# Shaping a minibinder against a DUF968 protein

We start with a helical minibinder of 88 residues, which rests its first two helices against a bacterial DUF968 domain-containing protein.

Target sequence: MTKAEREHLSRVVALGCIVCRQLGHGETPAELHHVRSGRGIAQRADNFSVIPLCHQHHRNGGHGVAIHAGRQTWEQIFGAELELLQTNLELGGSA

Starting binder: SREAMKAYRFMRIIFGQALYYDPSPEIIEAIVEFLKAVKGMSLEEFEKRFNKLVDKLLSIGSPKFRKFILENKERLLEAGRKVLEELQ

Co-folded model of the target and the binder:
């Protein structure tokens, strides 16, 4: 992993869960979720295409709450991965 | 359109905030099925199906969830109308 990738991942984690932030629940501790939308089966994860999700919204919250428990249902409520990736880049700044 | 997308996102966020109070599977299913269908509704269909959704959510939701839905019902209704107006 490059220095630029490590620095990016650290900034993304520091933003806190983008879903909790979007819903007005403040900053919650985040894990990194690699965006899968627009990728083929053979494509590798891109360390710049990550969104920050708390444990509940990432893995633990069940169908419709955690993205790993059903991405299509989750996206209907919280937004598409690519939409959230764009929002996260705007919050993190490119400056 | 961008305005339809903004209104749809606003409605989705309000429902997402409501799930903080009651993330039960039956509530989630009802909201998701409604959100998936809204873009294909007429305004008359939207108002009828929205009222049915609210009645269902109020019948099964926790007290705090029900209070939140009632407090935000008008905002949800207006957002859905705007989605449909901007698409038609």

On binder helix 1, Arg9 and Arg12 form salt bridges with target Glu83, while Ile13, Gln17 and Tyr20 lie along the target's Gln22, Leu23 and His25. Binder helix 2 meets the target's loop residue Gly64 and its helical Gln76 and Ile77.

All structures and binding changes here come from computation, not laboratory measurement. Each mutant is made from, and compared with, the best design so far, called the parent.

## The helical face and its connecting loop

Problem: True or false: G16S/V32I would boost the binder's predicted affinity for the target.

Solution: False; predicted affinity goes down. In the parent, Gly16 on helix 1 grazes target Leu23, Ile77 and Phe78, and Val32 on helix 2 rests against target Gln76 and Ile77. The mutant cannot be placed reliably. Added bulk may crowd the interface, but we cannot tell which mutation is responsible.

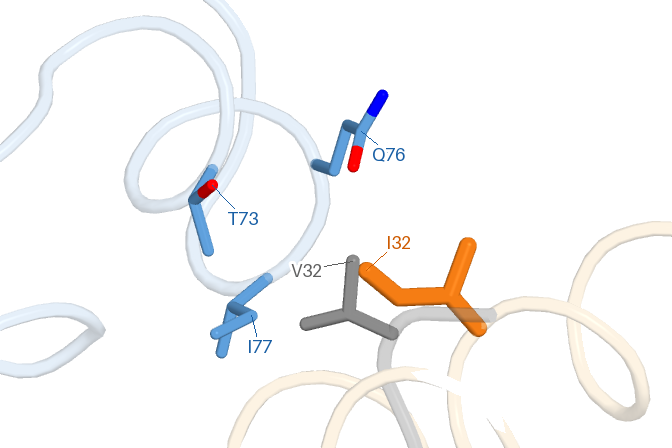
V32I beside target Thr73, Gln76 and Ile77, with the old side chain in gray, the new one in orange and target residues in blue. Dashes in these pictures mark polar contacts in a single prediction; the text counts only contacts that most of the models share.

Problem: Does L35A improve predicted binding to the target?

Solution: No, it makes modelled binding worse. Binder Leu35, on helix 2, only brushes target Gln76, yet with alanine the docking becomes uncertain. So faint a contact hardly explains the loss; perhaps leucine also supports the binder's own fold.

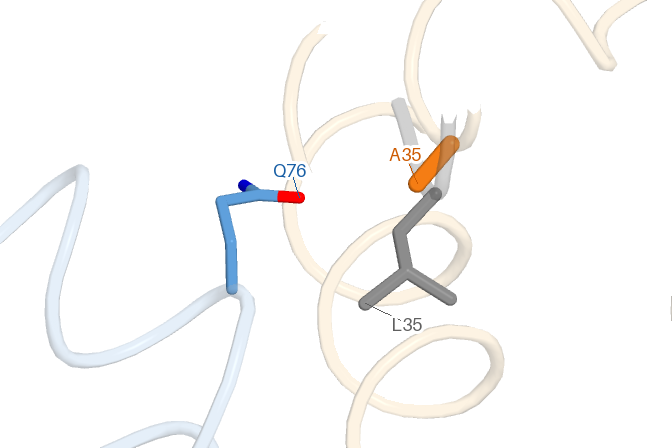
L35A near target Gln76, with the mutant laid onto the parent's pose.

Problem: Can you tell whether Y20S gives the target a stronger predicted partner than the parent?

Solution: It gives a weaker one, by prediction. Binder Tyr20, on helix 1, leans on target His25, whereas the serine mutant finds no convincing position. Serine keeps a hydroxyl but has neither the reach nor the flat ring that probably suits a histidine neighbor.

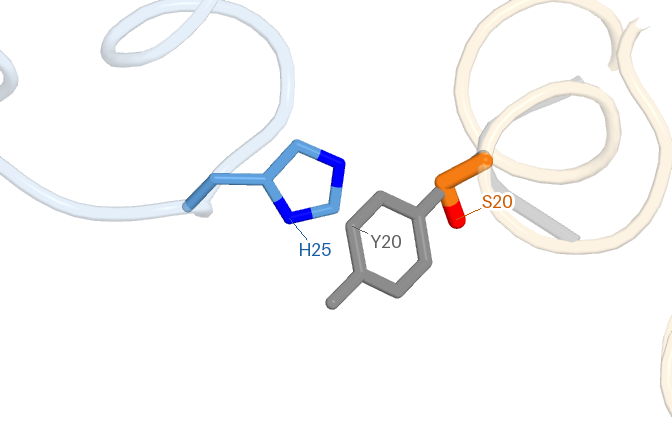
Y20S near target His25, with the mutant overlaid on the parent's pose.

Problem: Does I13Q leave the binder's predicted affinity intact?

Solution: No, computed affinity drops. Ile13 on binder helix 1 lies against target Gln22, and with glutamine no dependable arrangement emerges. The longer, more flexible side chain may fit this spot poorly.

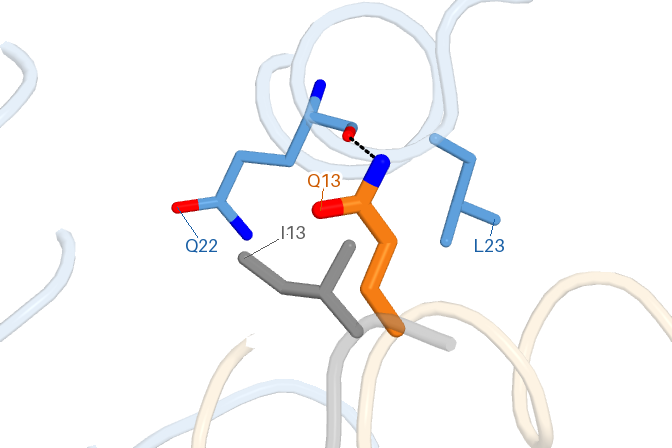
I13Q alongside target Gln22 and Leu23.

Problem: True or false: R12H/P23Y would raise predicted affinity.

Solution: False; it is predicted to fall. Besides pairing with target Glu83, binder Arg12 lies across target Gln76, Ile77 and Phe78 and hydrogen-bonds to the Ile77 backbone. Pro23, in the binder's loop, skims target Val65. The mutant's placement is uncertain. Histidine, shorter and mostly uncharged, probably replaces arginine poorly, though the bulky tyrosine could also contribute.

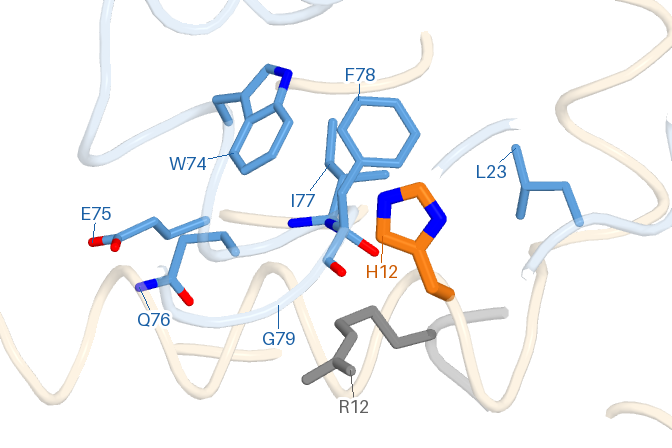
R12H with target Leu23 and the stretch from Trp74 to Gly79.

Problem: Does R12V improve modelled binding?

Solution: No, predicted binding worsens, and the binder has no clear seat on the target. This time position 12 changes alone. Valine cannot form a salt bridge to target Glu83 or a side-chain hydrogen bond to target Ile77, which suggests that arginine's charge and reach matter.

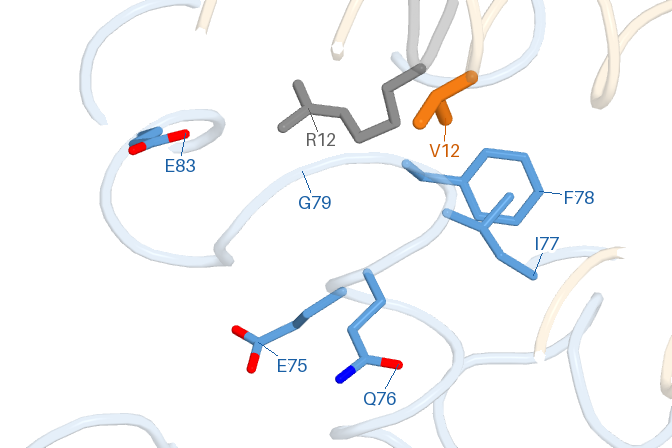
R12V facing target Glu75 through Gly79, and Glu83.

Problem: Would you expect P23A to give the target a stronger partner than the parent?

Solution: Yes, a far stronger predicted partner, and it becomes the parent. Alanine in the binder's loop skims target Val65 just as proline does. Elsewhere, binder Ile28 gains contact with target Ile77, and binder Arg12 loses its packing against target Gln76. These small shifts do not explain so large a gain. Possibly, removing proline's backbone constraint lets the helices settle better.

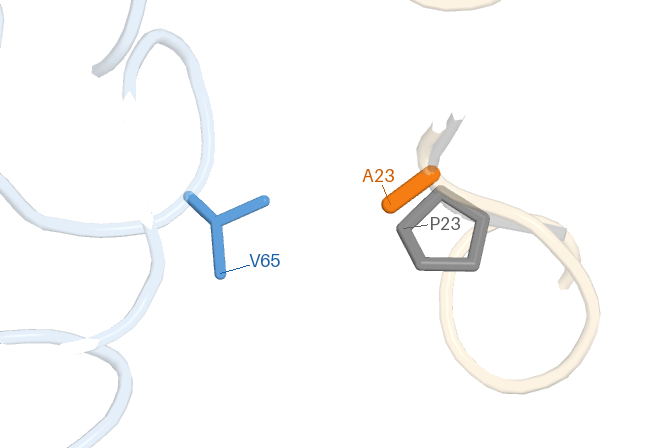
P23A next to target Val65.

## Helix 2 and the target's His63 loop

Problem: Does I28V/V32A leave predicted affinity unchanged?

Solution: No, predicted affinity increases, and both mutations join P23A in the parent. Binder residue 28 keeps target Gly64 but trades Ile77 for His63, while binder Ala32 still meets target Gln76 and Ile77. Binder Glu29 gains a hydrogen bond to target His63, and binder Leu35 reaches target Ile77. Smaller side chains may let helix 2 lie closer, though neither mutation can be credited alone.

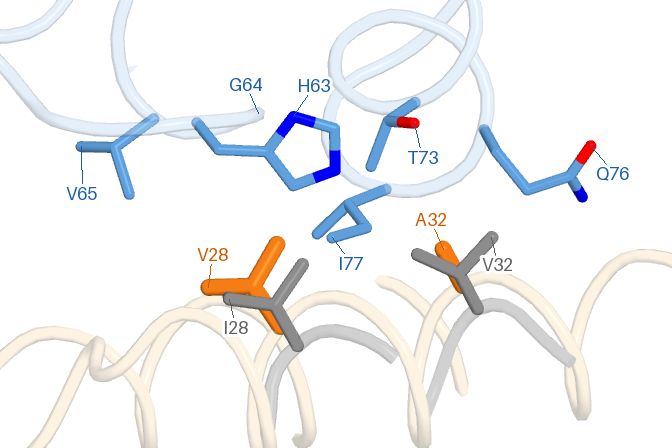
I28V/V32A against target His63, Gly64, Val65, Thr73, Gln76 and Ile77.

Problem: True or false: V28M would strengthen predicted binding.

Solution: False; modelled affinity falls sharply. Binder Val28 nestles against target His63 and Gly64, and the methionine mutant has no trustworthy docking. Packing against glycine means approaching the backbone itself, so there is probably little room for a long side chain.

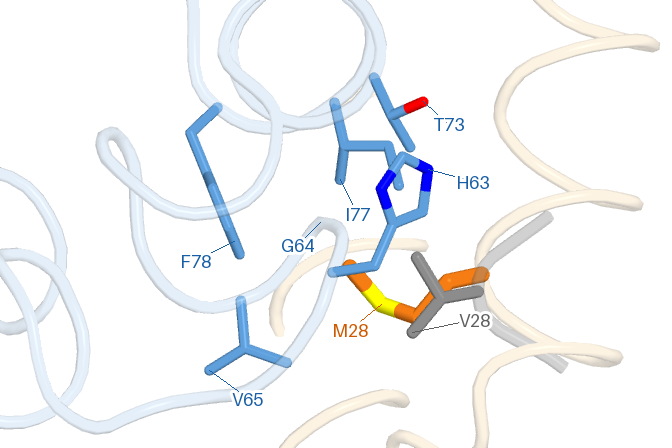
V28M among target His63, Gly64, Val65, Thr73, Ile77 and Phe78.

## Around the target's Leu23 and histidines

Problem: Does I13N improve predicted binding to the target?

Solution: Yes, computed binding improves, and I13N is carried forward. Binder Ile13 now rests on target Leu23, and asparagine keeps that contact. Binder Arg9 gains packing against target Glu83, and binder Tyr20 against target Cys20, although binder Arg12 loses its hydrogen bond to the target's Ile77 backbone. A compact polar residue may let helix 1 adjust. Glutamine fares worse in the starting design, so polarity alone seems insufficient; length or the changed parent could account for the difference.

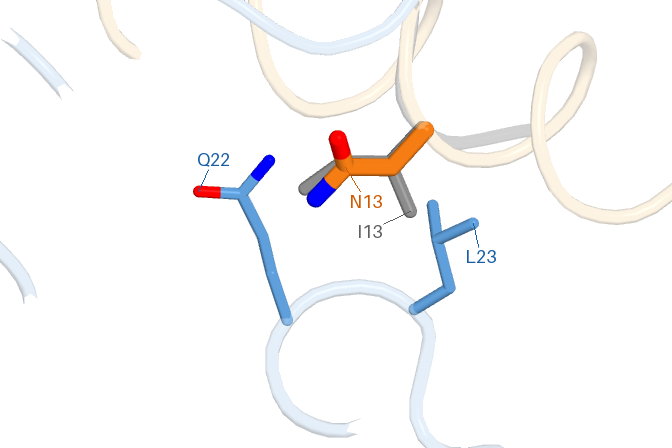
I13N beside target Gln22 and Leu23.

Problem: Can you judge whether E29K gives the target a stronger predicted partner?

Solution: It gives an equivalent one in the model, so the parent stays. Binder Glu29 touches and hydrogen-bonds to target His63. Lysine finds no lasting contact, and binder Val28 also loses that histidine. The His63 contacts therefore appear dispensable.

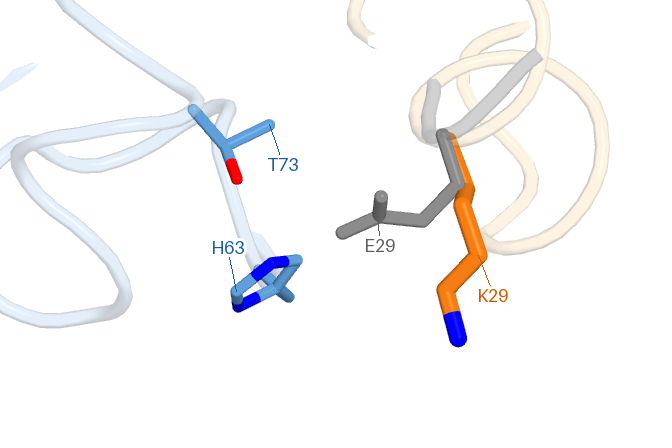
E29K near target His63 and Thr73.

Problem: Does Y20I/A32S leave the binder's modelled affinity intact?

Solution: No, predicted affinity drops steeply. Binder Tyr20 now fits among target Cys20, Leu23, His25 and His57, whereas isoleucine merely grazes His25. Binder Ser32 keeps target Ile77 but not Gln76, and binder Glu29 stops packing against target His63. Losing the ring is a plausible cause, consistent with Y20S, but the serine at 32 may share the blame.

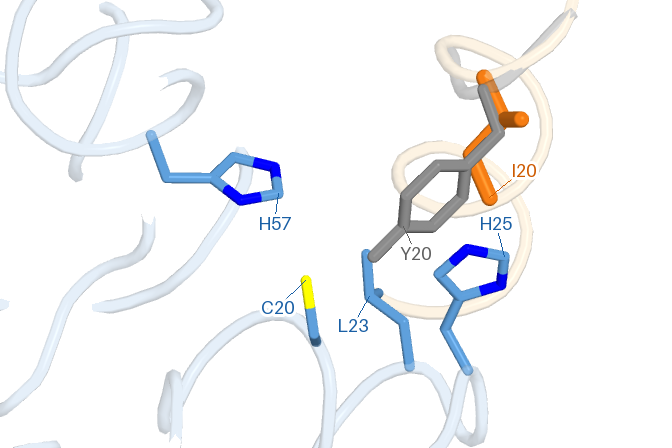
Y20I amid target Cys20, Leu23, His25 and His57.

Problem: True or false: Q17I would boost predicted affinity.

Solution: False; computed affinity stays level, and the parent keeps Gln17. This helix 1 residue lies against target Leu23 and hydrogen-bonds to its backbone. Isoleucine retains only the packing, so either the bond adds little or extra nonpolar contact makes up for it.

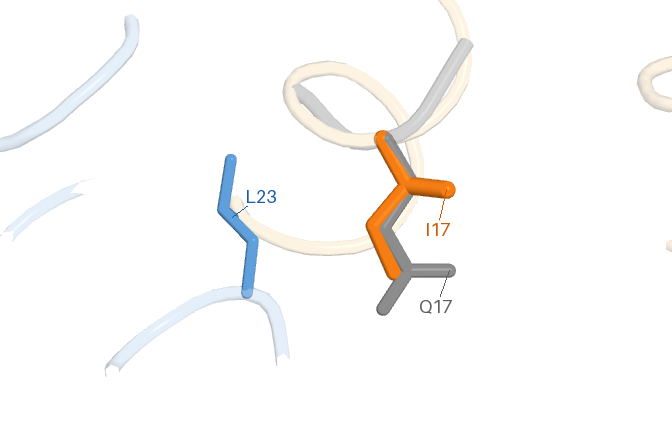
Q17I against target Leu23.

## The target's Gln76 and Ile77 patch and its neighbors

Problem: Does A32L improve predicted binding?

Solution: No, it makes modelled binding much worse. Binder Ala32 sits against target Gln76 and Ile77, and with leucine the complex is no longer well defined. The branched side chain may wedge the helices apart.

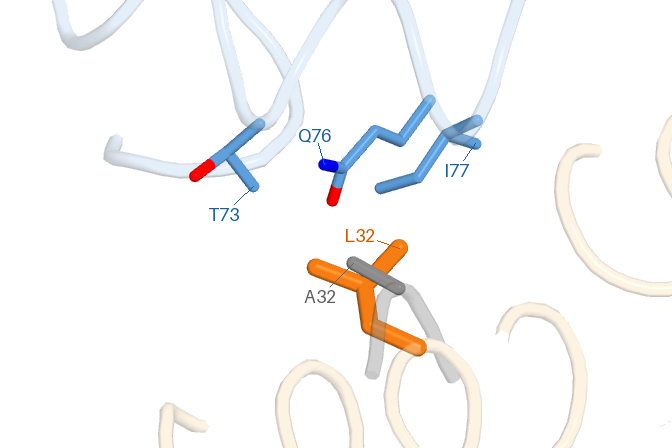
A32L facing target Thr73, Gln76 and Ile77.

Problem: Would you expect A32Y to give the target a stronger partner than the parent?

Solution: No, the prediction is an equivalent one, and binder Ala32 stays. Tyrosine keeps target Gln76, leaves Ile77, and reaches Thr73 and Gln72, hydrogen-bonding to the latter. Binder Arg12 gains target Phe78 and binder Ile31 gains target Ile77, while binder Val28 and Glu29 lose target Gly64 and His63, respectively. Gains and losses seem to cancel. Size alone, then, cannot explain leucine's result: a flat ring with a polar tip apparently finds another way to fit.

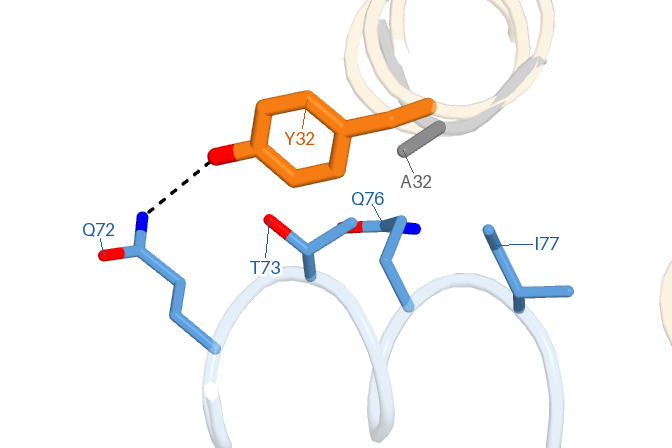
A32Y with target Gln72, Thr73, Gln76 and Ile77.

Problem: Does R12N/N13A preserve predicted affinity?

Solution: No, computed affinity falls a long way. In the parent, Arg12 contacts target Ile77 and pairs with target Glu83, while binder Asn13 touches target Leu23. The mutant cannot be docked with any certainty. Losing the salt bridge fits the earlier results at position 12, but the effect of N13A is not isolated.

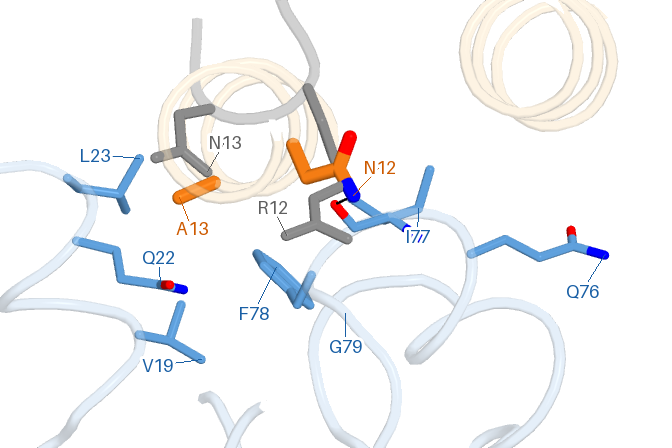
R12N/N13A near target Val19, Gln22, Leu23 and Gln76 through Gly79.

Problem: True or false: Q17L would increase predicted affinity.

Solution: False; modelled affinity is about the same, and the parent is retained. Leucine at binder position 17 keeps glutamine's contact with target Leu23 and gives up the backbone hydrogen bond. As with isoleucine, covering this nonpolar neighbor seems to be enough.

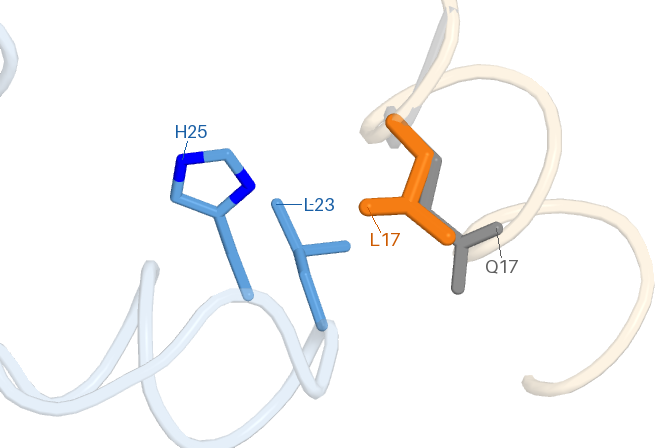
Q17L beside target Leu23 and His25.

Problem: Does R12L improve predicted binding to the target?

Solution: No, binding is predicted to be far worse, with no reliable placement. Leucine could in principle replace binder Arg12's contact with target Ile77, but it offers no charge to target Glu83. Together with R12V, this suggests that nonpolar packing cannot stand in for arginine.

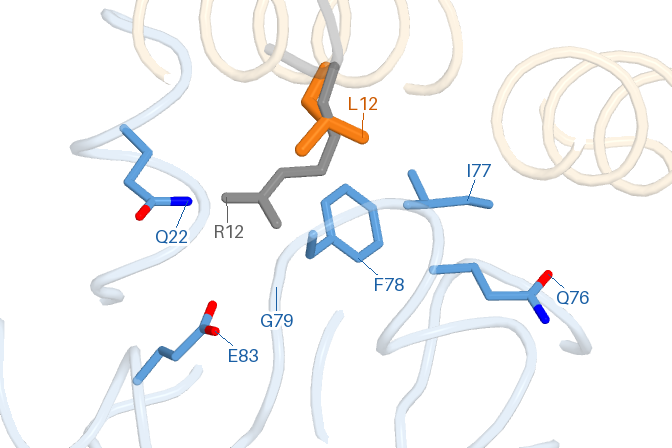
R12L with target Gln22, Gln76 through Gly79, and Glu83.

## The interface as a whole

The best design carries I13N/P23A/I28V/V32A. It is predicted to bind far better than the starting design, and its interface is modelled with confidence.

Final binder: SREAMKAYRFMRNIFGQALYYDASPEIVEAIAEFLKAVKGMSLEEFEKRFNKLVDKLLSIGSPKFRKFILENKERLLEAGRKVLEELQ

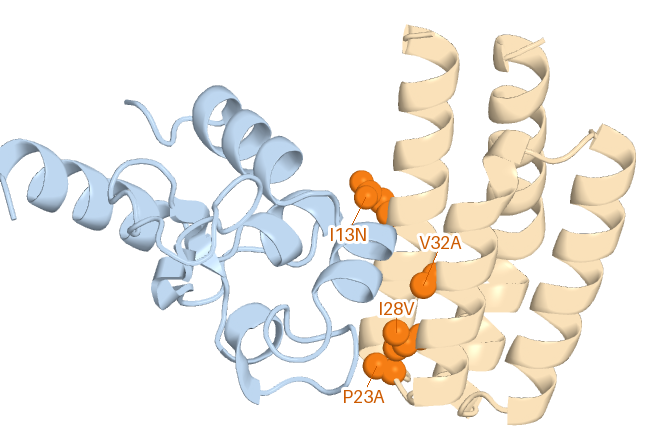
The final complex, with the target in pale blue, the binder in pale orange and the side chains changed by I13N/P23A/I28V/V32A as orange spheres.

So what does this target want? On binder helix 1, the predictions favor arginine at 12, joining binder Arg9 at target Glu83, and tyrosine at 20, set among target Cys20, Leu23, His25 and His57. Beside target Leu23, they favor compact asparagine at binder position 13 and accept glutamine, isoleucine or leucine at 17. In the binder's loop, they strongly prefer alanine to proline at 23.

On binder helix 2, they favor the small pair Val28 and Ala32, with Leu35 retained against target Gln76 and Ile77. Binder position 29 accepts either glutamate or lysine, and 32 tolerates tyrosine without gain. The changes to avoid in the binder, by these predictions, are methionine at 28, leucine at 32, alanine at 35, and giving up the charged reach of Arg12 or the ring of Tyr20.